Researcher: What surface of the target does this binder cover?

Modeller: It covers a patch of helices, strands and loops on a DUF488 domain-containing protein, where aromatic and aliphatic side chains lie among lysines and arginines. The binder is a helical minibinder of 74 residues.

Researcher: The target sequence is: MEVYTYQIAQWRLVKKLVPDALVIDTTVKSGIKQLAPTWDMVIAIKEGRITEEKYTRLYHRILDYSRRVYPEFWAALLRQPKVAIGCYCSRGKFCHRLLLAEYLGRLTSVKHIAEISK

The starting binder is: QERLSPREERVLQEIARRQAEAAREEARENPENPEEILQELLDFVEDQYRFYRQNPGLLRRFFPGDFEELLAEF

Here is the predicted structure of the unmutated complex.
Amino acid sequence: MEVYTYQIAQWRLVKKLVPDALVIDTTVKSGIKQLAPTWDMVIAIKEGRITEEKYTRLYHRILDYSRRVYPEFWAALLRQPKVAIGCYCSRGKFCHRLLLAEYLGRLTSVKHIAEISK
Amino acid sequence: QERLSPREERVLQEIARRQAEAAREEARENPENPEEILQELLDFVEDQYRFYRQNPGLLRRFFPGDFEELLAEF
């Protein structure tokens, strides 16, 4: 499995560089809910009310729960040869798309993890 | 080749509508180029709509809650 991360505003670059990747949106409001953090934790990290370490632990618990509740979704996701994981955050900032990419690497053989950006 | 039913097409249209609303909210938070960012985000919504319309198996698996909720209204 090859895993890419990208900013949603730069989605065309993903289509140009990795045209056969499954391009997904993992945002809370518009994305695939099985992969999204909660809105409360997104606000809490932005307001500095929780640490990156706490956010990571909460997000991993959300993903663990998602795997128990949505086994067919996760089976379909993990069968994809190439996946691009998107959210709105700027490149280089702490964001759940990076945490999800690493989480997938613990579940299956991931050959590559890279951010697609200008 | 599997095709969406008229009910499934309506569910996909509603997902796209919600994505477009989120795109408008996100673009408004961009201080430099809100109109350019909005256009890119709306084009993304259209690309995702076309993808899932052509891949109904992935639509059903990736948005199962939305299907159950929206279809139950009828």
């Amino acid at each position: 499995m090859e895993v890419y991360t990208y900013q949603i505003a730069q989605w065309r670059l993903v289509k140009k560089l990795v045209p056969d990747a499954l391009v997904i949106d993992t945002t809370v409001k518009s994305g695939i809910k099985q992969l999204a953090p909660t809105w409360d934790m997104v606000i809490a990290i932005k307001e500095g009310r929780i640490t990156e370490e706490k956010y990571t632990r909460l997000y991993h618990r959300i993903l663990d729960y998602s795997r128990r509740v949505y086994p067919e979704f996760w089976a379909a996701l993990l069968r994809q040869p190439k996946v691009a994981i998107g959210c709105y955050c700027s490149r280089g900032k702490f964001c759940h798309r990076l945490l999800l990419a690493e989480y997938l690497g613990r579940l299956t053989s991931v050959k590559h993890i890279a951010e697609i950006s200008k | 080749q599997e095709r969406l039913s008229p009910r499934e097409e309506r569910v996909l249209q509603e997902i796209a509508r919600r994505q477009a609303e989120a795109a408008r909210e996100e673009a408004r938070e961009n201080p430099e180029n809100p109109e350019e960012i909005l256009q890119e985000l709306l084009d993304f919504v259209e690309d995702q709509y076309r993808f899932y319309r052509q891949n109904p198996g992935l639509l059903r698996r990736f948005f199962p809650g939305d299907f159950e909720e929206l279809l139950a209204e009828f």

What are your answers based on?

Modeller: Every structure and effect on binding here is a computed prediction, presumably a reasonable guess, but not a measurement.

Researcher: Binder Ala23, in helix 1, grazes target Tyr88. In helix 2, Glu40 hydrogen-bonds to target Trp11 and pairs with Arg12, while Phe44 lies against target Ile8, Trp11, Val23 and Asp25. How would a binder carrying Ala23→Val, Glu40→Tyr and Phe44→Val fare?

Modeller: Likely far worse than the start, which remains the running best. No reliable bound structure emerges. Losing the acid and shrinking the hydrophobic side chain could both hurt, but the mutations aren't separated.

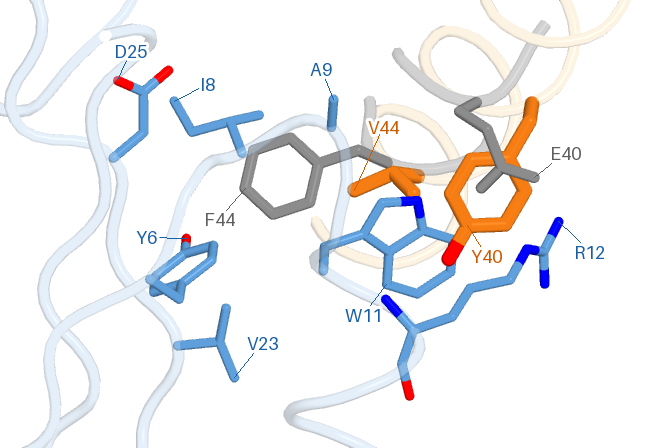
Glu40→Tyr and Phe44→Val are overlaid on the earlier pose, with old side chains gray, new ones orange, and target residues, including Ile8, Trp11 and Arg12, blue. Only one of the repeated predictions is pictured each time, with dashes for its possible hydrogen bonds; the text follows the consensus of the predictions, so the two can differ.

Researcher: At those same positions facing target Trp11, is Glu40→Trp with Phe44→Arg worth pursuing?

Modeller: No, it is predicted to bind far worse, so the start stays. Its placement is again uncertain. Arginine may be costly to bury where phenylalanine sat, and tryptophan cannot replace the salt bridge.

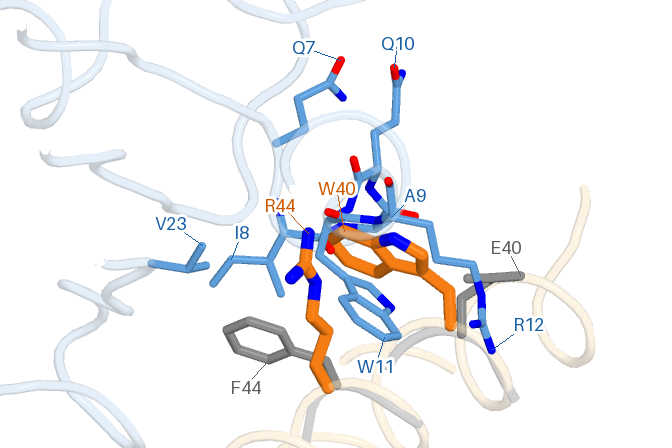
Phe44→Arg and Glu40→Trp are overlaid on the earlier pose near target Ile8, Trp11, Arg12 and Val23.

Researcher: Glu26 in helix 1 rests on target Tyr88, and Gln48 in helix 2 hydrogen-bonds to the backbone of target Val23. What is your verdict on Glu26→Val with Gln48→Met?

Modeller: Unfavourable; predicted binding goes down, and neither is kept. Both new side chains touch the same partners, but methionine cannot make glutamine's hydrogen bond. Binder Asp66 also loses its salt bridge to target Lys33. Either loss might contribute.

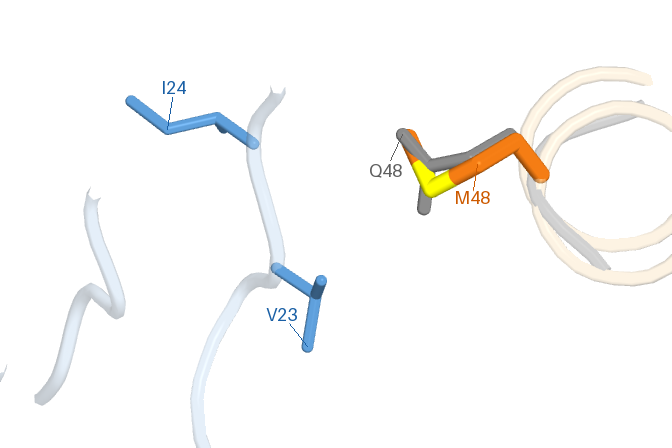
Gln48→Met is shown beside target Val23 and Ile24.

Researcher: Asp47 in helix 2 touches target Trp11 and forms a salt bridge with Lys15. How does predicted affinity change with Asp47→Tyr?

Modeller: It rises, making this the running best. Tyrosine lies against both target residues and hydrogen-bonds to Lys15. Its ring probably covers more nonpolar surface while its hydroxyl retains a polar link, apparently outweighing the loss of the salt bridge and of binder Gln48's hydrogen bond.

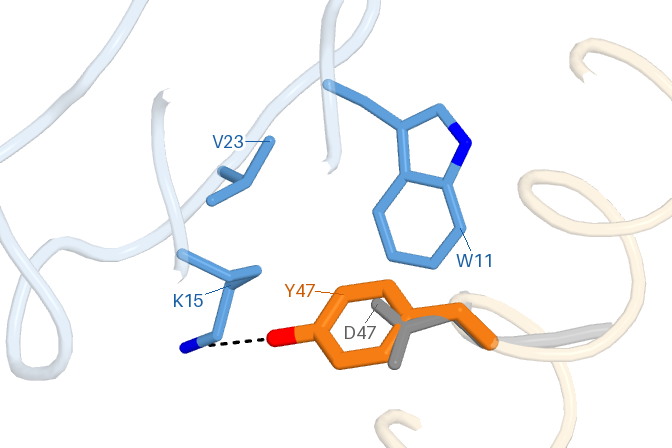
Asp47→Tyr is shown with target Trp11, Lys15 and Val23.

Researcher: Arg61 in helix 3 now pairs with target Glu72, touches Ala76 and sits near the similarly charged Arg79. With Arg61→Asn, is binding tightened or loosened?

Modeller: Seemingly neither, in the prediction, so arginine stays. Asparagine keeps only the contact with target Ala76. Losing an attraction and a repulsion together may roughly cancel out.

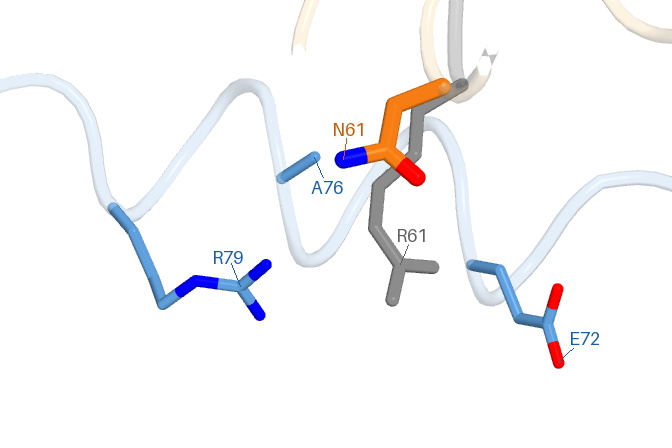
Arg61→Asn is shown near target Glu72, Ala76 and Arg79.

Researcher: Gln19 in helix 1 touches target Ser30 and hydrogen-bonds to its backbone. Would binding suffer with Gln19→Met?

Modeller: No, it is actually expected to improve, and Met19 is carried forward. It touches target Ser30 without the hydrogen bond. Methionine may be cheaper to remove from water, but the contacts alone don't explain the gain.

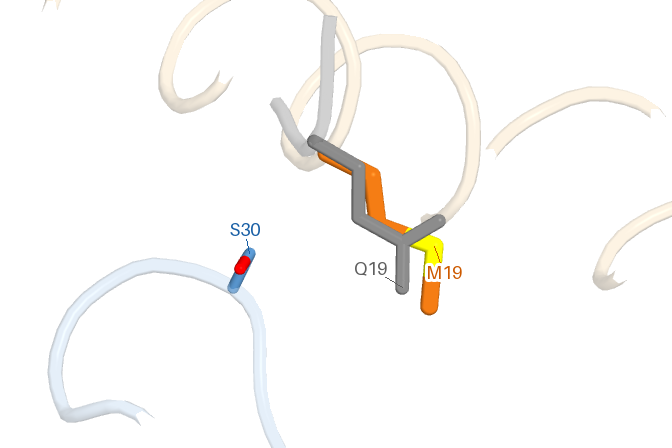
Gln19→Met is shown beside target Ser30.

Researcher: Binder Tyr47 covers target Trp11 and Lys15. How would Tyr47→Glu fare?

Modeller: Likely worse than the running best in modelled binding, so tyrosine stays. Glutamate touches both residues and restores the salt bridge to target Lys15, and binder Gln48 regains its hydrogen bond. With both acids trailing tyrosine, aromatic surface seems to matter more here than charge pairing.

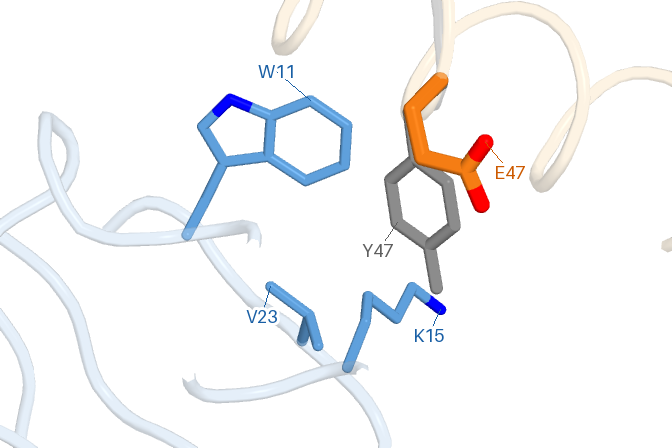
Tyr47→Glu is shown with target Trp11, Lys15 and Val23.

Researcher: Binder Glu26 touches target Tyr88, Asp43 in helix 2 pairs with target Arg12, and binder Arg61 meets target Glu72 and Ala76. Is a design with Glu26→Leu, Asp43→Leu and Arg61→Trp worth pursuing?

Modeller: No, its predicted binding is far worse, and it is dropped. Leu26 and Trp61 keep their neighbours and Leu43 shifts to target Trp11, but the salt bridges at 43 and 61 vanish. Leaving target charges unpartnered may be the cost, though no single mutation can be blamed.

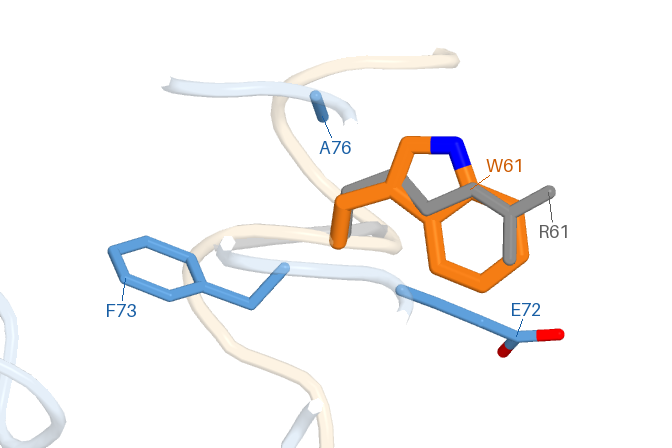
Arg61→Trp is shown beside target Glu72, Phe73 and Ala76.

Researcher: Binder Glu40 touches target Ala9 and Trp11 and pairs with Arg12. What verdict would you give Glu40→Asp?

Modeller: Unfavourable; computed binding goes down, so glutamate stays. Aspartate keeps the salt bridge and a backbone hydrogen bond to target Trp11, but no longer nestles against Ala9 or Trp11. The charge is unchanged, which suggests that glutamate's extra methylene matters for fit.

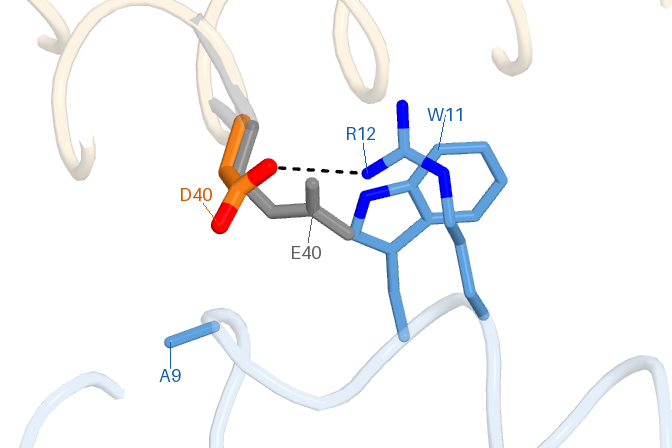
Glu40→Asp is shown with target Ala9, Trp11 and Arg12.

Researcher: Tyr52 in helix 2 skims target Ile24 and Ile32. Phe62 in helix 3 sits among target Leu22, Ile32, Phe73, Ala76 and Leu77. Do Tyr52→Met and Phe62→Gln tighten or loosen binding?

Modeller: They loosen it greatly, by the look of the prediction, and are discarded. The binder has no dependable placement. A polar amide in that hydrophobic pocket is a plausible cause, although Met52 may contribute.

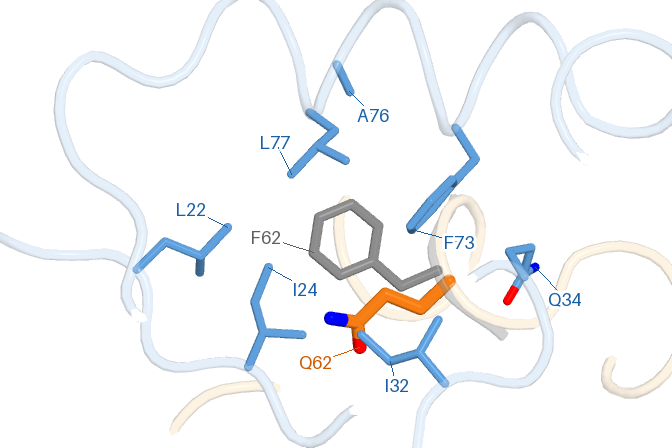
Phe62→Gln is shown among target Leu22, Ile32, Phe73 and Leu77.

Researcher: In helix 3, Pro64 brushes target Gln34, and Gly65 has no lasting contact. Would binding suffer with Pro64→Ile and Gly65→Pro?

Modeller: No, predicted binding improves, and both join the running best. Ile64 reaches target Tyr70, while Pro65 lies against target Lys33, Gln34 and Tyr70. Binder Phe62 and Phe63 pick up target Ile24 and Ile32, respectively. Broader packing and a stiffer backbone at 65 may help, but the credit belongs to the pair.

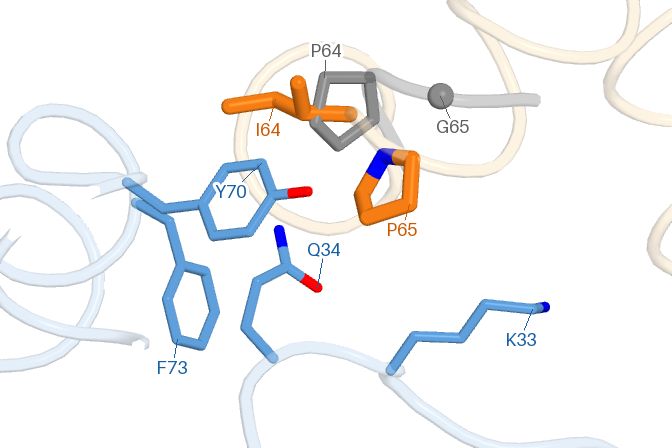
Gly65→Pro and Pro64→Ile are shown near target Lys33, Gln34 and Tyr70.

Researcher: In helix 1, Ala22 lightly touches target Lys29, Ser30 and Tyr88, while Glu29 makes no consistent contact. What happens to predicted affinity with Ala22→Thr and Glu29→Lys?

Modeller: It falls, so the pair is dropped. Thr22 hydrogen-bonds to target Ser30 and rests on Tyr88, while the new lysine finds no partner. Farther away, binder Phe62 loses target Ile24 and binder Ile64 loses target Tyr70, perhaps reflecting a small shift in seating.

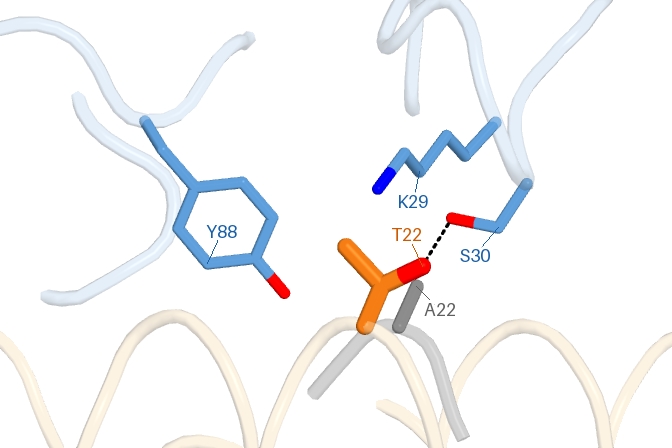
Ala22→Thr is shown with target Lys29, Ser30 and Tyr88.

Researcher: With Ala22→Thr alone, is binding tightened or loosened?

Modeller: Seemingly neither, as modelled, and the running best is unchanged. Threonine makes the same contacts without evident benefit. That implicates Glu29→Lys in the previous decline, possibly through longer-range repulsion from the target's positive charges.

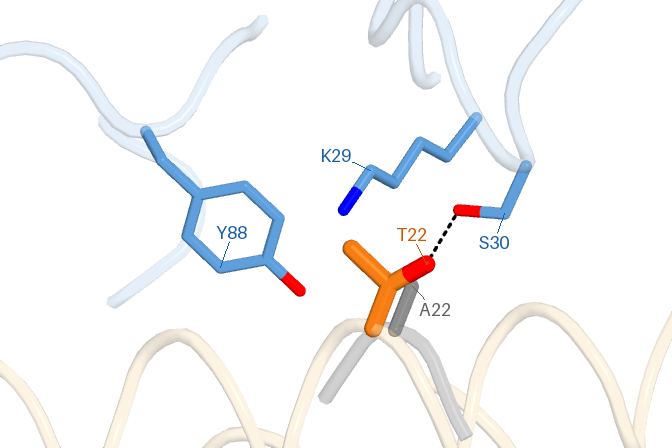
Ala22→Thr alone is shown beside target Lys29, Ser30 and Tyr88.

Researcher: Binder Tyr47 meets target Trp11 and Lys15, binder Arg61 touches target Ala76, and binder Ile64 touches target Tyr70. How would Tyr47→Asp, Arg61→Tyr and Ile64→Pro fare together?

Modeller: Likely far worse than the running best in predicted binding, so none is kept. Asp47 pairs with target Lys15, Tyr61 touches target Ala76, and Pro64 only grazes target Gln34. Aspartate has already trailed tyrosine at 47, and thinner packing around binder Phe62 may add to the loss.

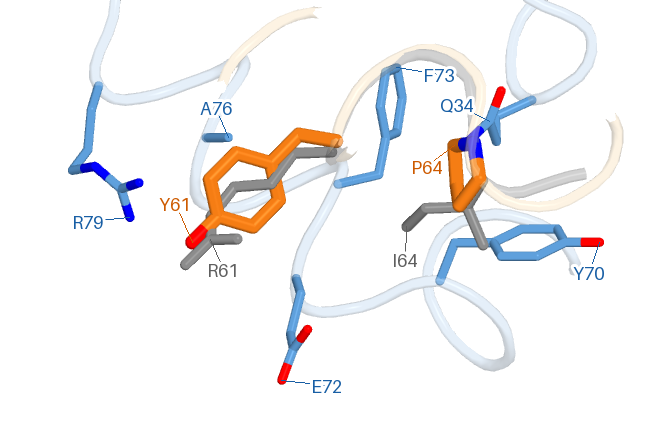
Arg61→Tyr and Ile64→Pro are shown near target Gln34, Tyr70 and Ala76.

Researcher: Binder Ala22 skims target Ser30 and Tyr88, and binder Glu40 bonds with target Trp11 and Arg12. Is Ala22→Thr with Glu40→Leu worth pursuing?

Modeller: No, it is expected to bind worse and is set aside. Thr22 rests on the same neighbours. Leu40 touches target Ala9 and Trp11 and keeps the backbone hydrogen bond, but has no salt bridge. Since Thr22 alone is neutral, leucine is the likely cause. Together with the aspartate result, this suggests that position 40 needs both reach and charge.

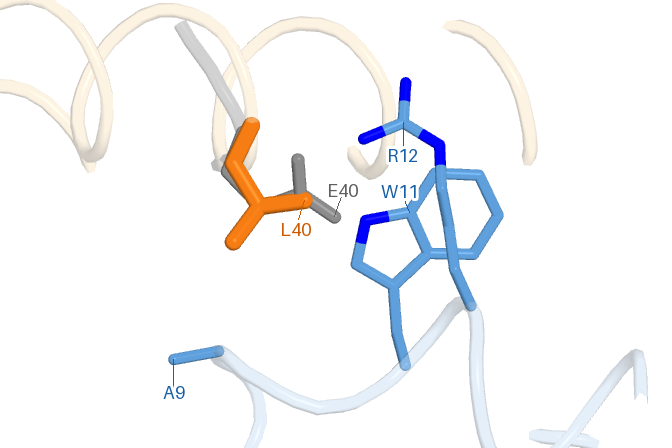
Glu40→Leu is shown with target Ala9, Trp11 and Arg12.

Researcher: Binder Ala22 still skims those loops, Arg61 touches target Ala76 near Arg79, and binder Glu73 has no regular partner on the target. What is the verdict on Ala22→Thr, Arg61→Ile and Glu73→Arg?

Modeller: Favourable; predicted binding goes up, and all three enter the running best. Thr22 hydrogen-bonds to target Ser30. Ile61 lies against target Phe73 and Ala76, with a backbone hydrogen bond to Gln34, while binder Arg73 stays unengaged. A compact hydrophobic side chain may fit 61 well, given that asparagine is neutral and the designs with large aromatics fare poorly. Still, its effect isn't separated from that of Glu73→Arg.

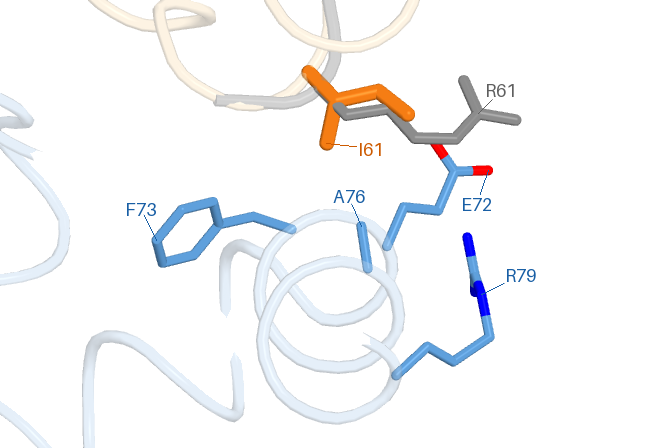
Arg61→Ile is shown beside target Glu72, Phe73, Ala76 and Arg79.

Researcher: Phe51 in helix 2 rests on target Leu22, and binder Ile64 on target Tyr70. Describe the change in predicted affinity with Phe51→Tyr and Ile64→Met.

Modeller: Predicted affinity holds about steady, so neither is adopted. Each new side chain keeps the same partner, probably because 51 remains aromatic and 64 remains hydrophobic.

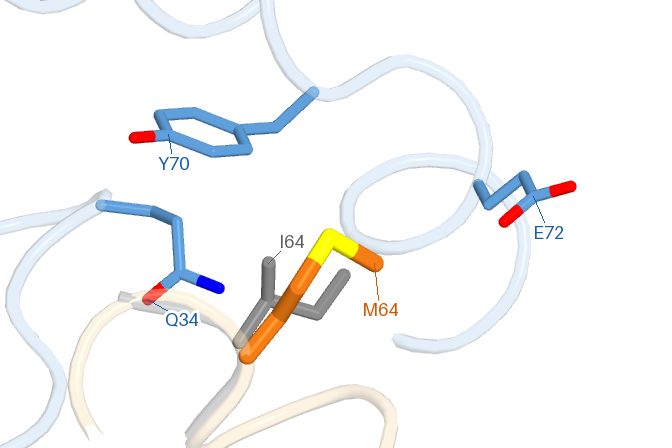
Ile64→Met is shown near target Gln34, Tyr70 and Glu72.

Researcher: Binder Glu40 bonds with target Trp11 and Arg12, its neighbour Leu41 touches target Ile8, Ala9 and Tyr88, and Phe63 in helix 3 touches target Ile32. With Glu40→Asn, Leu41→Val and Phe63→Val, is binding tightened or loosened?

Modeller: Greatly loosened, going by the prediction, so the running best stands. Asn40 hydrogen-bonds to target Ala9, Trp11 and Arg12 but forms no salt bridge. Val41 loses target Ala9, and Val63 makes no lasting contact. Lost charge and reduced packing probably outweigh the new hydrogen bonds, though each mutation's share is unknown.

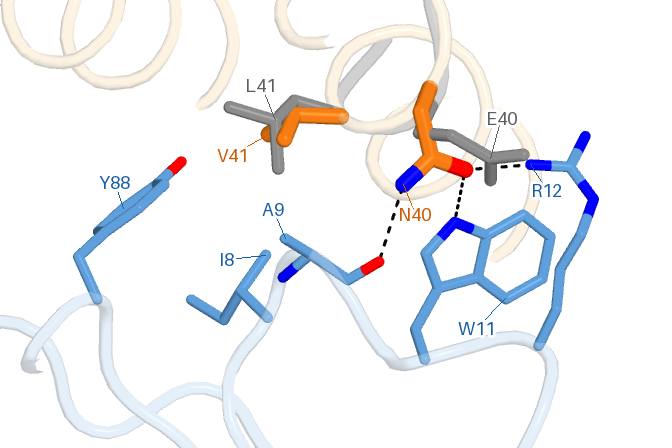
Glu40→Asn and Leu41→Val are shown with target Ile8, Ala9, Trp11, Arg12 and Tyr88.

Researcher: Which design is best overall?

Modeller: The one carrying Gln19→Met, Ala22→Thr, Asp47→Tyr, Arg61→Ile, Pro64→Ile, Gly65→Pro and Glu73→Arg. It is predicted to bind far better than the start, with a confidently modelled interface. Its sequence is: QERLSPREERVLQEIARRMAETAREEARENPENPEEILQELLDFVEYQYRFYRQNPGLLRIFFIPDFEELLARF

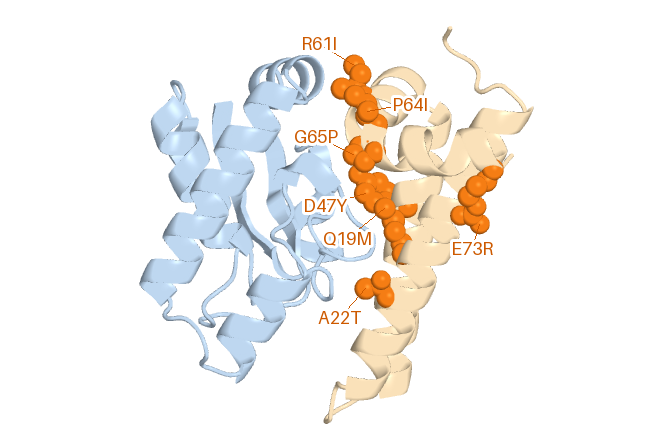
The final complex shows the target in pale blue and the binder in pale orange, with side chains that differ from the start as orange spheres.

Researcher: What does this target want from a binder?

Modeller: The predictions favour two hydrophobic clusters with polar support. In helix 2, Leu41, Phe44 and Tyr47 cover the area around target Ile8 and Trp11, while binder Glu40 and Asp43 pair with target Arg12. The clearest preferences are glutamate at 40, apparently for both length and charge, and tyrosine over either acid at 47.

In helix 3, they favour Phe62 in the pocket around target Leu22, Ile32 and Phe73, flanked by Ile61 and Phe63, with isoleucine or methionine at 64 and proline at 65 against target Tyr70. Those preferences rest on combined mutations, so they are less certain. In helix 1, methionine is favoured over glutamine at 19, although its contact with target Ser30 is absent from the final structure.

The predictions argue against designs that shrink the hydrophobic anchors or make them polar, remove the acids facing target Arg12, or put lysine at binder position 29. An added hydrogen bond or salt bridge does not by itself promise better predicted binding, especially when it replaces a well-packed side chain.